Shaping a minibinder for YhbY

The surface this minibinder covers on YhbY, a ribosome assembly RNA-binding protein from Lactobacillaceae, runs from a small hydrophobic patch to a stretch rich in lysine and arginine. The 89-residue binder lays its first and fourth helices across it. All structures and changes in binding described here are computed, and none has been measured.

Target sequence: MQLTGKQKRYLRSQANTLSPIFSVGKNGLTQNWVDEIVLALAKRELVKISLQQSADETAKEVADFIEAHSDITVAQTIGRTVVLYLPAKEDKYKKISLDLAKI

Starting binder: SYADLIYSLDKLLESMHGKLVTKRSLKRKLRDFMIKNGFESSDALDGAAEAVDAAMGGAEEDEEVMMNLSLYVRLIDAMDKVLERLASQ

The two are predicted to dock like this:
């Protein structure tokens, strides 16, 4: 999914109020881990993931892996955090995706 | 809107992420969440407690468990079913 620069700025502004969700995956990057993130996004569309201090991967490596293994869009990487976007499929969960459509 | 209700639930669970929780502590917090959002019936409050039981399986009431991504997802899914049922009434 391609987002315009304006749409990405909107996602970043919405993400500023998010607290990160920490991953406990000790086996590194896996499809199962990405699938859990997809489930987390299904009903809220935007999440912020923070890498645990013990993780060997960089935020860029995590972002690249997620985009390669899902339909998730990475809206931002800052330090050890990654902002992830996936529009909800069911209308009742759509909030941010509706806002993006107006931009 | 329903999306706003789910977002409020997410913010609550977000605040606990990376911390140890118990069934008892989650049931208390989700009960308070239900009351704050106007779901005060015994059916609604029992539903929240049942959602915690479903998400945490066979854990004991005071057994400490890490609020990780997997537990977070299970809690959201269980509560979504409860809230959707109540909101449709």
């Amino acid at each position: 999914m391609q987002l315009t620069g304006k749409q990405k700025r909107y996602l970043r502004s919405q993400a500023n109020t998010l607290s990160p969700i920490f991953s406990v995956g000790k086996n590194g990057l896996t499809q199962n881990w990405v699938d859990e993130i997809v489930l987390a996004l299904a009903k809220r569309e935007l999440v912020k993931i923070s890498l645990q201090q013990s993780a060997d991967e960089t935020a860029k490596e995590v972002a690249d892996f997620i985009e390669a293994h899902s339909d998730i869009t990475v809206a931002q990487t800052i330090g050890r955090t990654v902002v992830l976007y996936l529009p909800a499929k069911e209308d009742k969960y759509k909030k941010i995706s509706l806002d993006l459509a107006k931009i | 809107s329903y999306a706003d209700l789910i977002y409020s639930l997410d913010k609550l669970l977000e605040s606990m992420h990376g911390k140890l929780v118990t069934k008892r502590s989650l049931k208390r917090k989700l009960r308070d969440f239900m009351i704050k959002n106007g779901f005060e019936s015994s059916d609604a409050l029992d539903g929240a407690a049942e959602a915690v039981d479903a998400a945490m399986g066979g854990a004991e009431e005071d057994e400490e468990v890490m609020m990780n991504l997997s537990l977070y997802v299970r809690l959201i899914d269980a509560m979504d079913k409860v809230l959707e049922r109540l909101a449709s009434q």

Each step makes one or two swaps in the incumbent, the best binder so far, and is judged against it.

What happens when His17→Gly and Ile76→Met come together? His17, in a binder loop, rests against target Ile21 and Phe22 and hydrogen-bonds to the latter's backbone, while Ile76 in helix 4 grazes target Lys43. The pair is predicted to be beneficial and is kept. Gly17 only brushes Phe22, and Met76 only brushes Lys43, so the contacts don't explain the gain, and neither swap can take the credit alone.

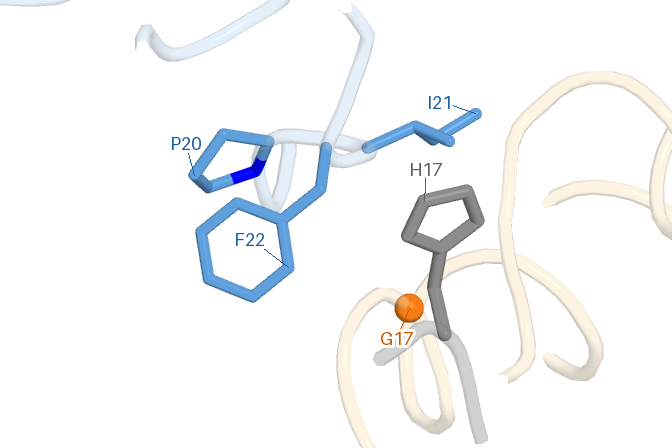
His17→Gly near target Ile21 and Phe22, with the old side chain gray, the new one orange and target residues blue. Throughout, dashed lines are the polar contacts of just the one model drawn; the discussion ignores those that don't recur across predictions.

How does Asp80→Arg fare? In helix 4, Asp80 forms a salt bridge with target Lys43 and a hydrogen bond with target Tyr93. The swap is predicted to be strongly deleterious, leaving no reliable bound structure. Reversing the charge probably turns attraction to Lys43 into repulsion.

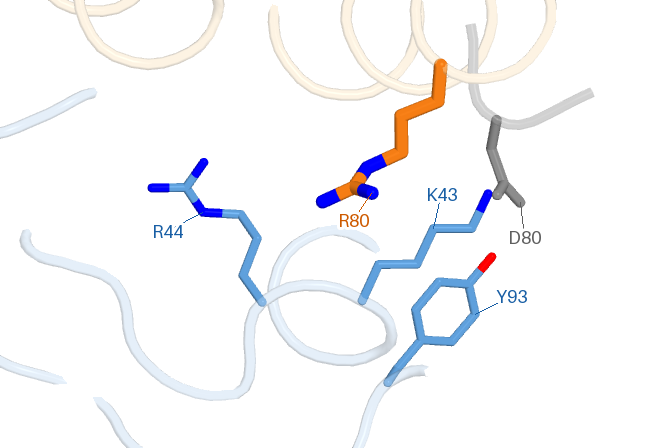
Asp80→Arg beside target Lys43, Arg44 and Tyr93.

What about Tyr7→Gln, where the helix 1 tyrosine lies against target Lys95? The predicted effect is deleterious. Glutamine keeps that contact and adds a hydrogen bond to the lysine, but a flexible chain may be a poor substitute for a flat ring.

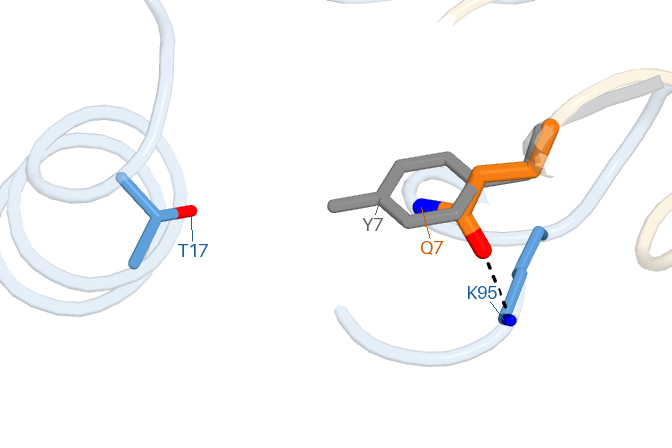
Tyr7→Gln with target Thr17 and Lys95.

What does Tyr72→Leu do? From helix 4, Tyr72 touches target Ile21, Ala40 and Arg44, hydrogen-bonding to the arginine. Leucine is predicted to be strongly deleterious, and the binder can no longer be placed with confidence. Losing both the ring and its polar tip is a plausible cause.

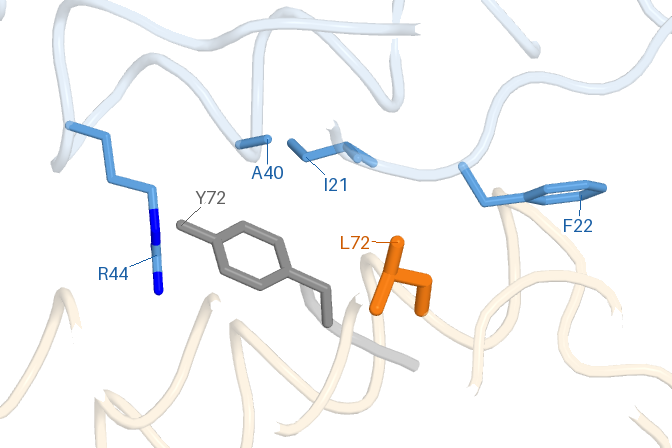
Tyr72→Leu among target Ile21, Ala40 and Arg44.

Does Glu14→His matter? This helix 1 glutamate contacts target Leu18, bonds to the backbone of target Ser19 and pairs with target Arg44. The swap is predicted to be neutral, so the incumbent stays. Histidine retains the Ser19 bond and leans on target Ile21, perhaps offsetting the lost salt bridge.

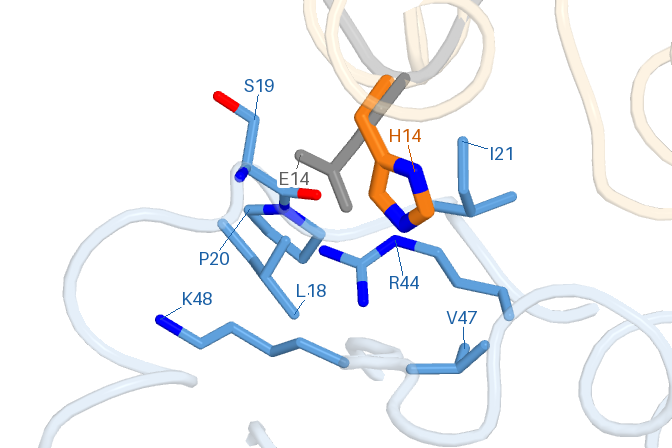
Glu14→His near target Leu18, Ser19, Ile21 and Arg44.

And Tyr72→Glu, replacing the same ring beside target Ile21, Ala40 and Arg44? This is predicted to be deleterious, though less so than leucine. Glutamate reaches Ile21 and forms a salt bridge with Arg44, but loses Ala40. A polar partner for the arginine seems to replace only part of what tyrosine offers.

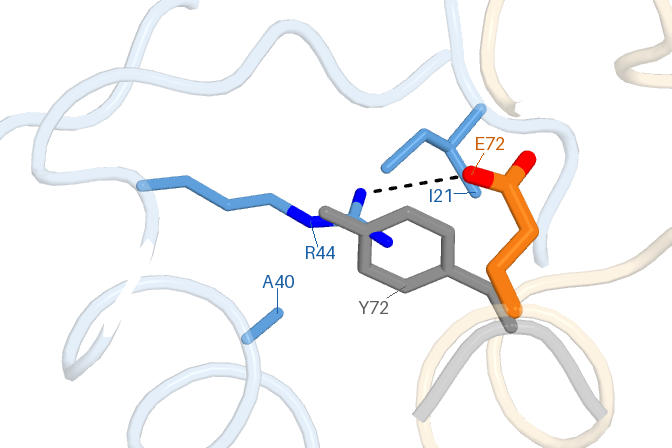
Tyr72→Glu with target Ile21, Ala40 and Arg44.

What follows from Leu69→Ile in helix 4, where leucine sits against target Glu36 and Ile37? The prediction is deleterious. Isoleucine keeps both neighbors and adds target Phe22, so the contacts offer no clear reason. Its branch near the backbone may suit the helix less well.

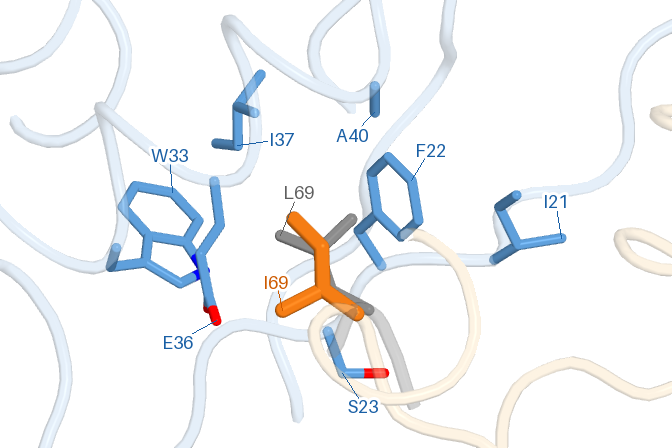
Leu69→Ile near target Phe22, Glu36 and Ile37.

How does Lys11→Asp play out? The helix 1 lysine hydrogen-bonds to the backbone of target Thr17. This swap is predicted to be strongly beneficial and joins the incumbent. Asp11 itself hardly reaches target Arg44, and binder Glu14 loses its salt bridge there. However, binder Tyr7 gains a bond to the backbone of target Ile96, and binder Leu69 gains contact with target Ile21 and a backbone bond with target Phe22. Removing a positive charge near a basic surface may let both helices settle better.

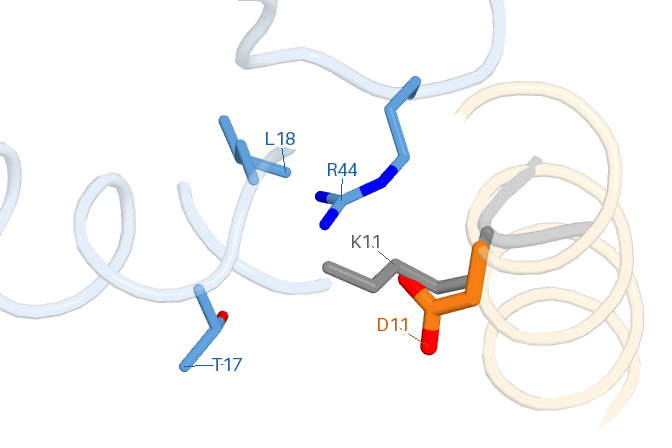
Lys11→Asp beside target Thr17, Leu18 and Arg44.

What of Leu69→Phe? Leucine now touches target Ile21, Ser23 and Glu36, alongside its backbone bond to target Phe22. A strongly deleterious effect is predicted. The ring meets target Ile21, Phe22, Glu36 and Ile37, but the backbone bond disappears, as do binder Tyr7's bonds to target Glu45 and Ile96. The extra bulk probably shifts the whole binder.

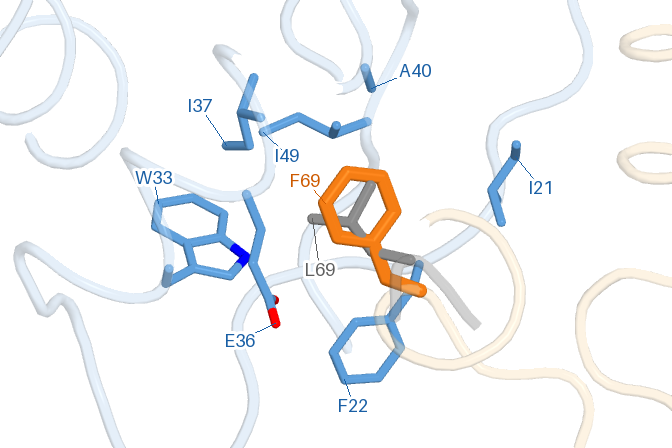
Leu69→Phe among target Ile21, Phe22, Glu36 and Ile37.

Where does Asp10→Ser lead, given that this helix 1 aspartate forms a salt bridge with target Arg44? It is predicted to be beneficial and is carried forward. Serine still touches Arg44, while binder Asp11 and Glu14 both gain salt bridges to it, with Glu14 letting go of target Leu18 and Ser19. Three neighboring acids may have been too many for one arginine.

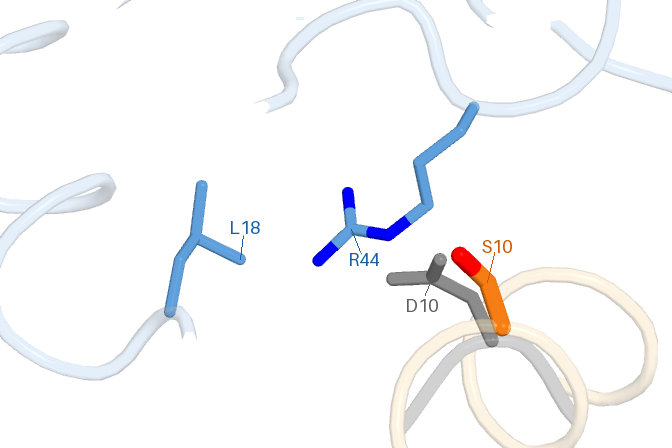
Asp10→Ser with target Leu18 and Arg44.

What do Tyr7→Phe and Asp77→Leu do together? Tyr7 now nestles against target Arg44, Lys95 and Ile96, hydrogen-bonding to target Glu45 and the backbones of target Arg44, Tyr93 and Ile96. Asp77 in helix 4 pairs with target Lys43. The combination is predicted to be deleterious. Phe7 touches Tyr93 and Lys95 without hydrogen bonds, Leu77 finds no lasting partner, and the binder's N-terminus loses contacts. Either swap could be responsible.

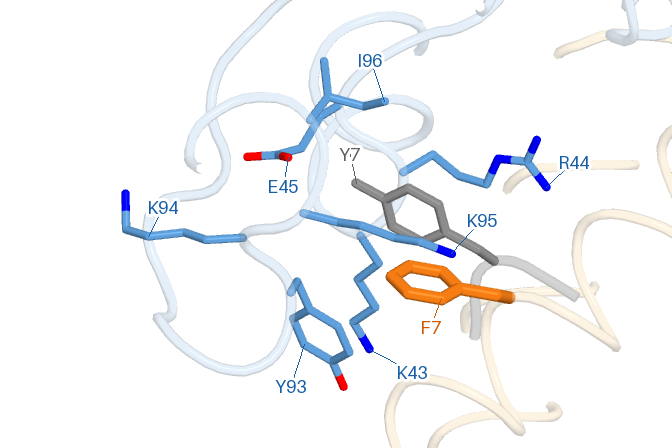
Tyr7→Phe near target Arg44, Glu45, Tyr93, Lys95 and Ile96.

What comes of Asp11→Trp, with the aspartate now paired to target Arg44? The predicted result is neutral, and Asp11 stays. Tryptophan rests on target Thr17 and Leu18, while binder Ser10 gains a hydrogen bond to Arg44. This suggests that the earlier gain here owed more to removing lysine than to adding an acid.

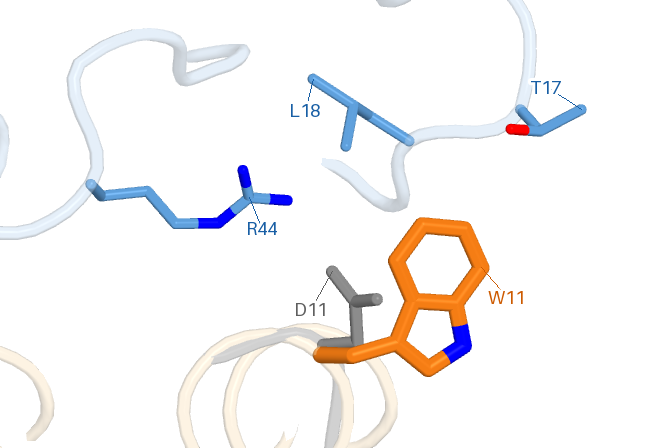
Asp11→Trp beside target Thr17, Leu18 and Arg44.

How does Tyr7→Trp affect the tyrosine's hydrogen-bonded niche between target Arg44 and Ile96? It is predicted to be deleterious. Tryptophan preserves the packing and a backbone bond with Arg44, but loses the bonds to target Glu45, Tyr93 and Ile96. The larger ring probably cannot aim its polar group as tyrosine does.

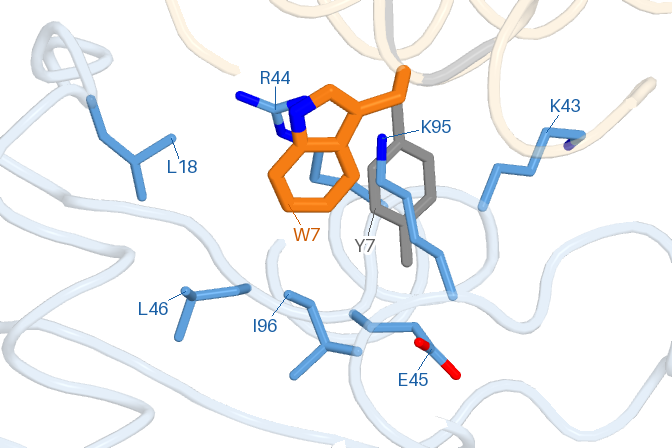
Tyr7→Trp among target Arg44, Glu45, Lys95 and Ile96.

Does Asp4→Tyr change things, where helix 1 makes a salt bridge to target Lys95? The swap is predicted to be neutral and is not kept. Tyrosine lies against the same lysine, apparently an even trade of charge pairing for packing.

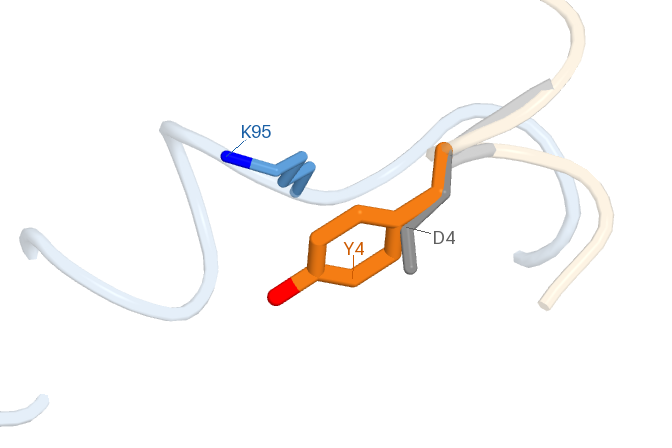
Asp4→Tyr next to target Lys95.

What happens with Tyr7→His, in that niche lined by target Arg44, Lys95 and Ile96? Neutral is the prediction, so tyrosine remains. Histidine touches all three, hydrogen-bonding to Arg44 and the backbone of target Lys43. A modestly sized ring with a polar group seems to be what fits.

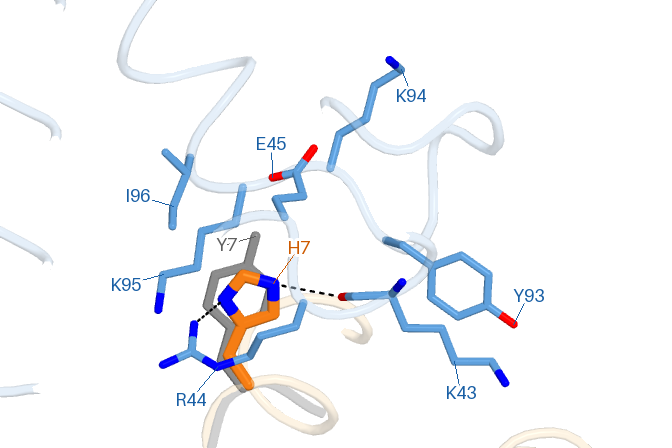
Tyr7→His near target Lys43, Arg44, Lys95 and Ile96.

How about Glu84→Asp, shortening the helix 4 acid that pairs with target Lys92? This step is predicted to be neutral, and the incumbent stands. Aspartate keeps the salt bridge, suggesting that either length will do.

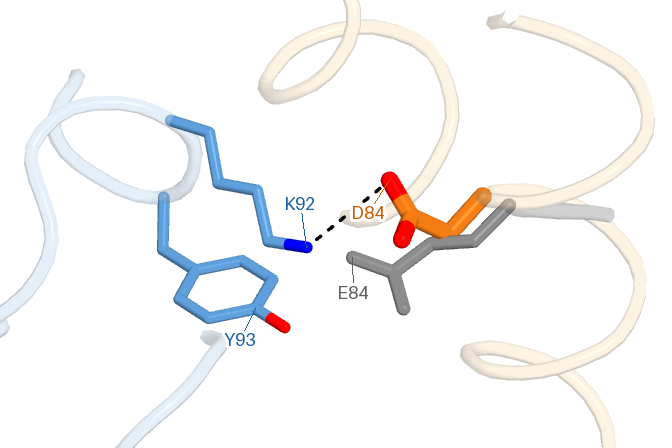
Glu84→Asp with target Lys92 and Tyr93.

The best design overall carries Asp10→Ser, Lys11→Asp, His17→Gly and Ile76→Met. It has a confidently modelled interface and is predicted to bind far better than the start.

Its sequence: SYADLIYSLSDLLESMGGKLVTKRSLKRKLRDFMIKNGFESSDALDGAAEAVDAAMGGAEEDEEVMMNLSLYVRLMDAMDKVLERLASQ

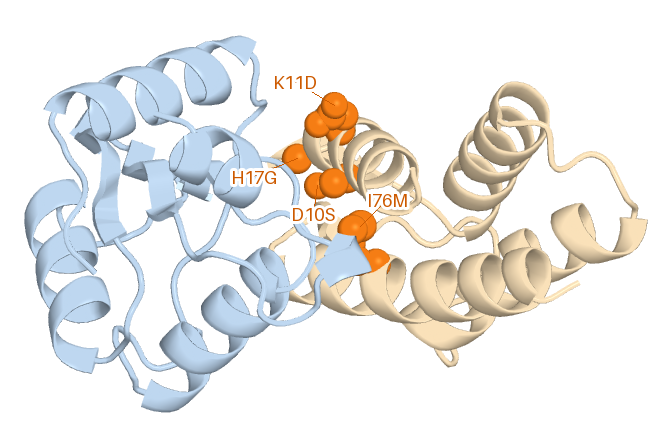
The final complex, with the target pale blue, the binder pale orange and side chains that differ from the start as orange spheres.

Against YhbY's hydrophobic patch around Ile21, the predictions favor leucine at binder position 69 and tyrosine at 72. At binder position 7, they favor a hydrogen-bonding ring, tyrosine or histidine, between target Arg44 and Ile96. They disfavor isoleucine or phenylalanine at 69, leucine or glutamate at 72, and glutamine or tryptophan at 7.

Along the basic stretch, the predictions favor keeping binder Asp80 opposite target Lys43 and avoiding positive charge at binder positions 11 and 80. More acid is not always preferred, since serine beats aspartate at 10 when 11 and 14 are acidic. Binder positions 4, 14 and 84 look more forgiving, each tolerating a replacement that still reaches the target.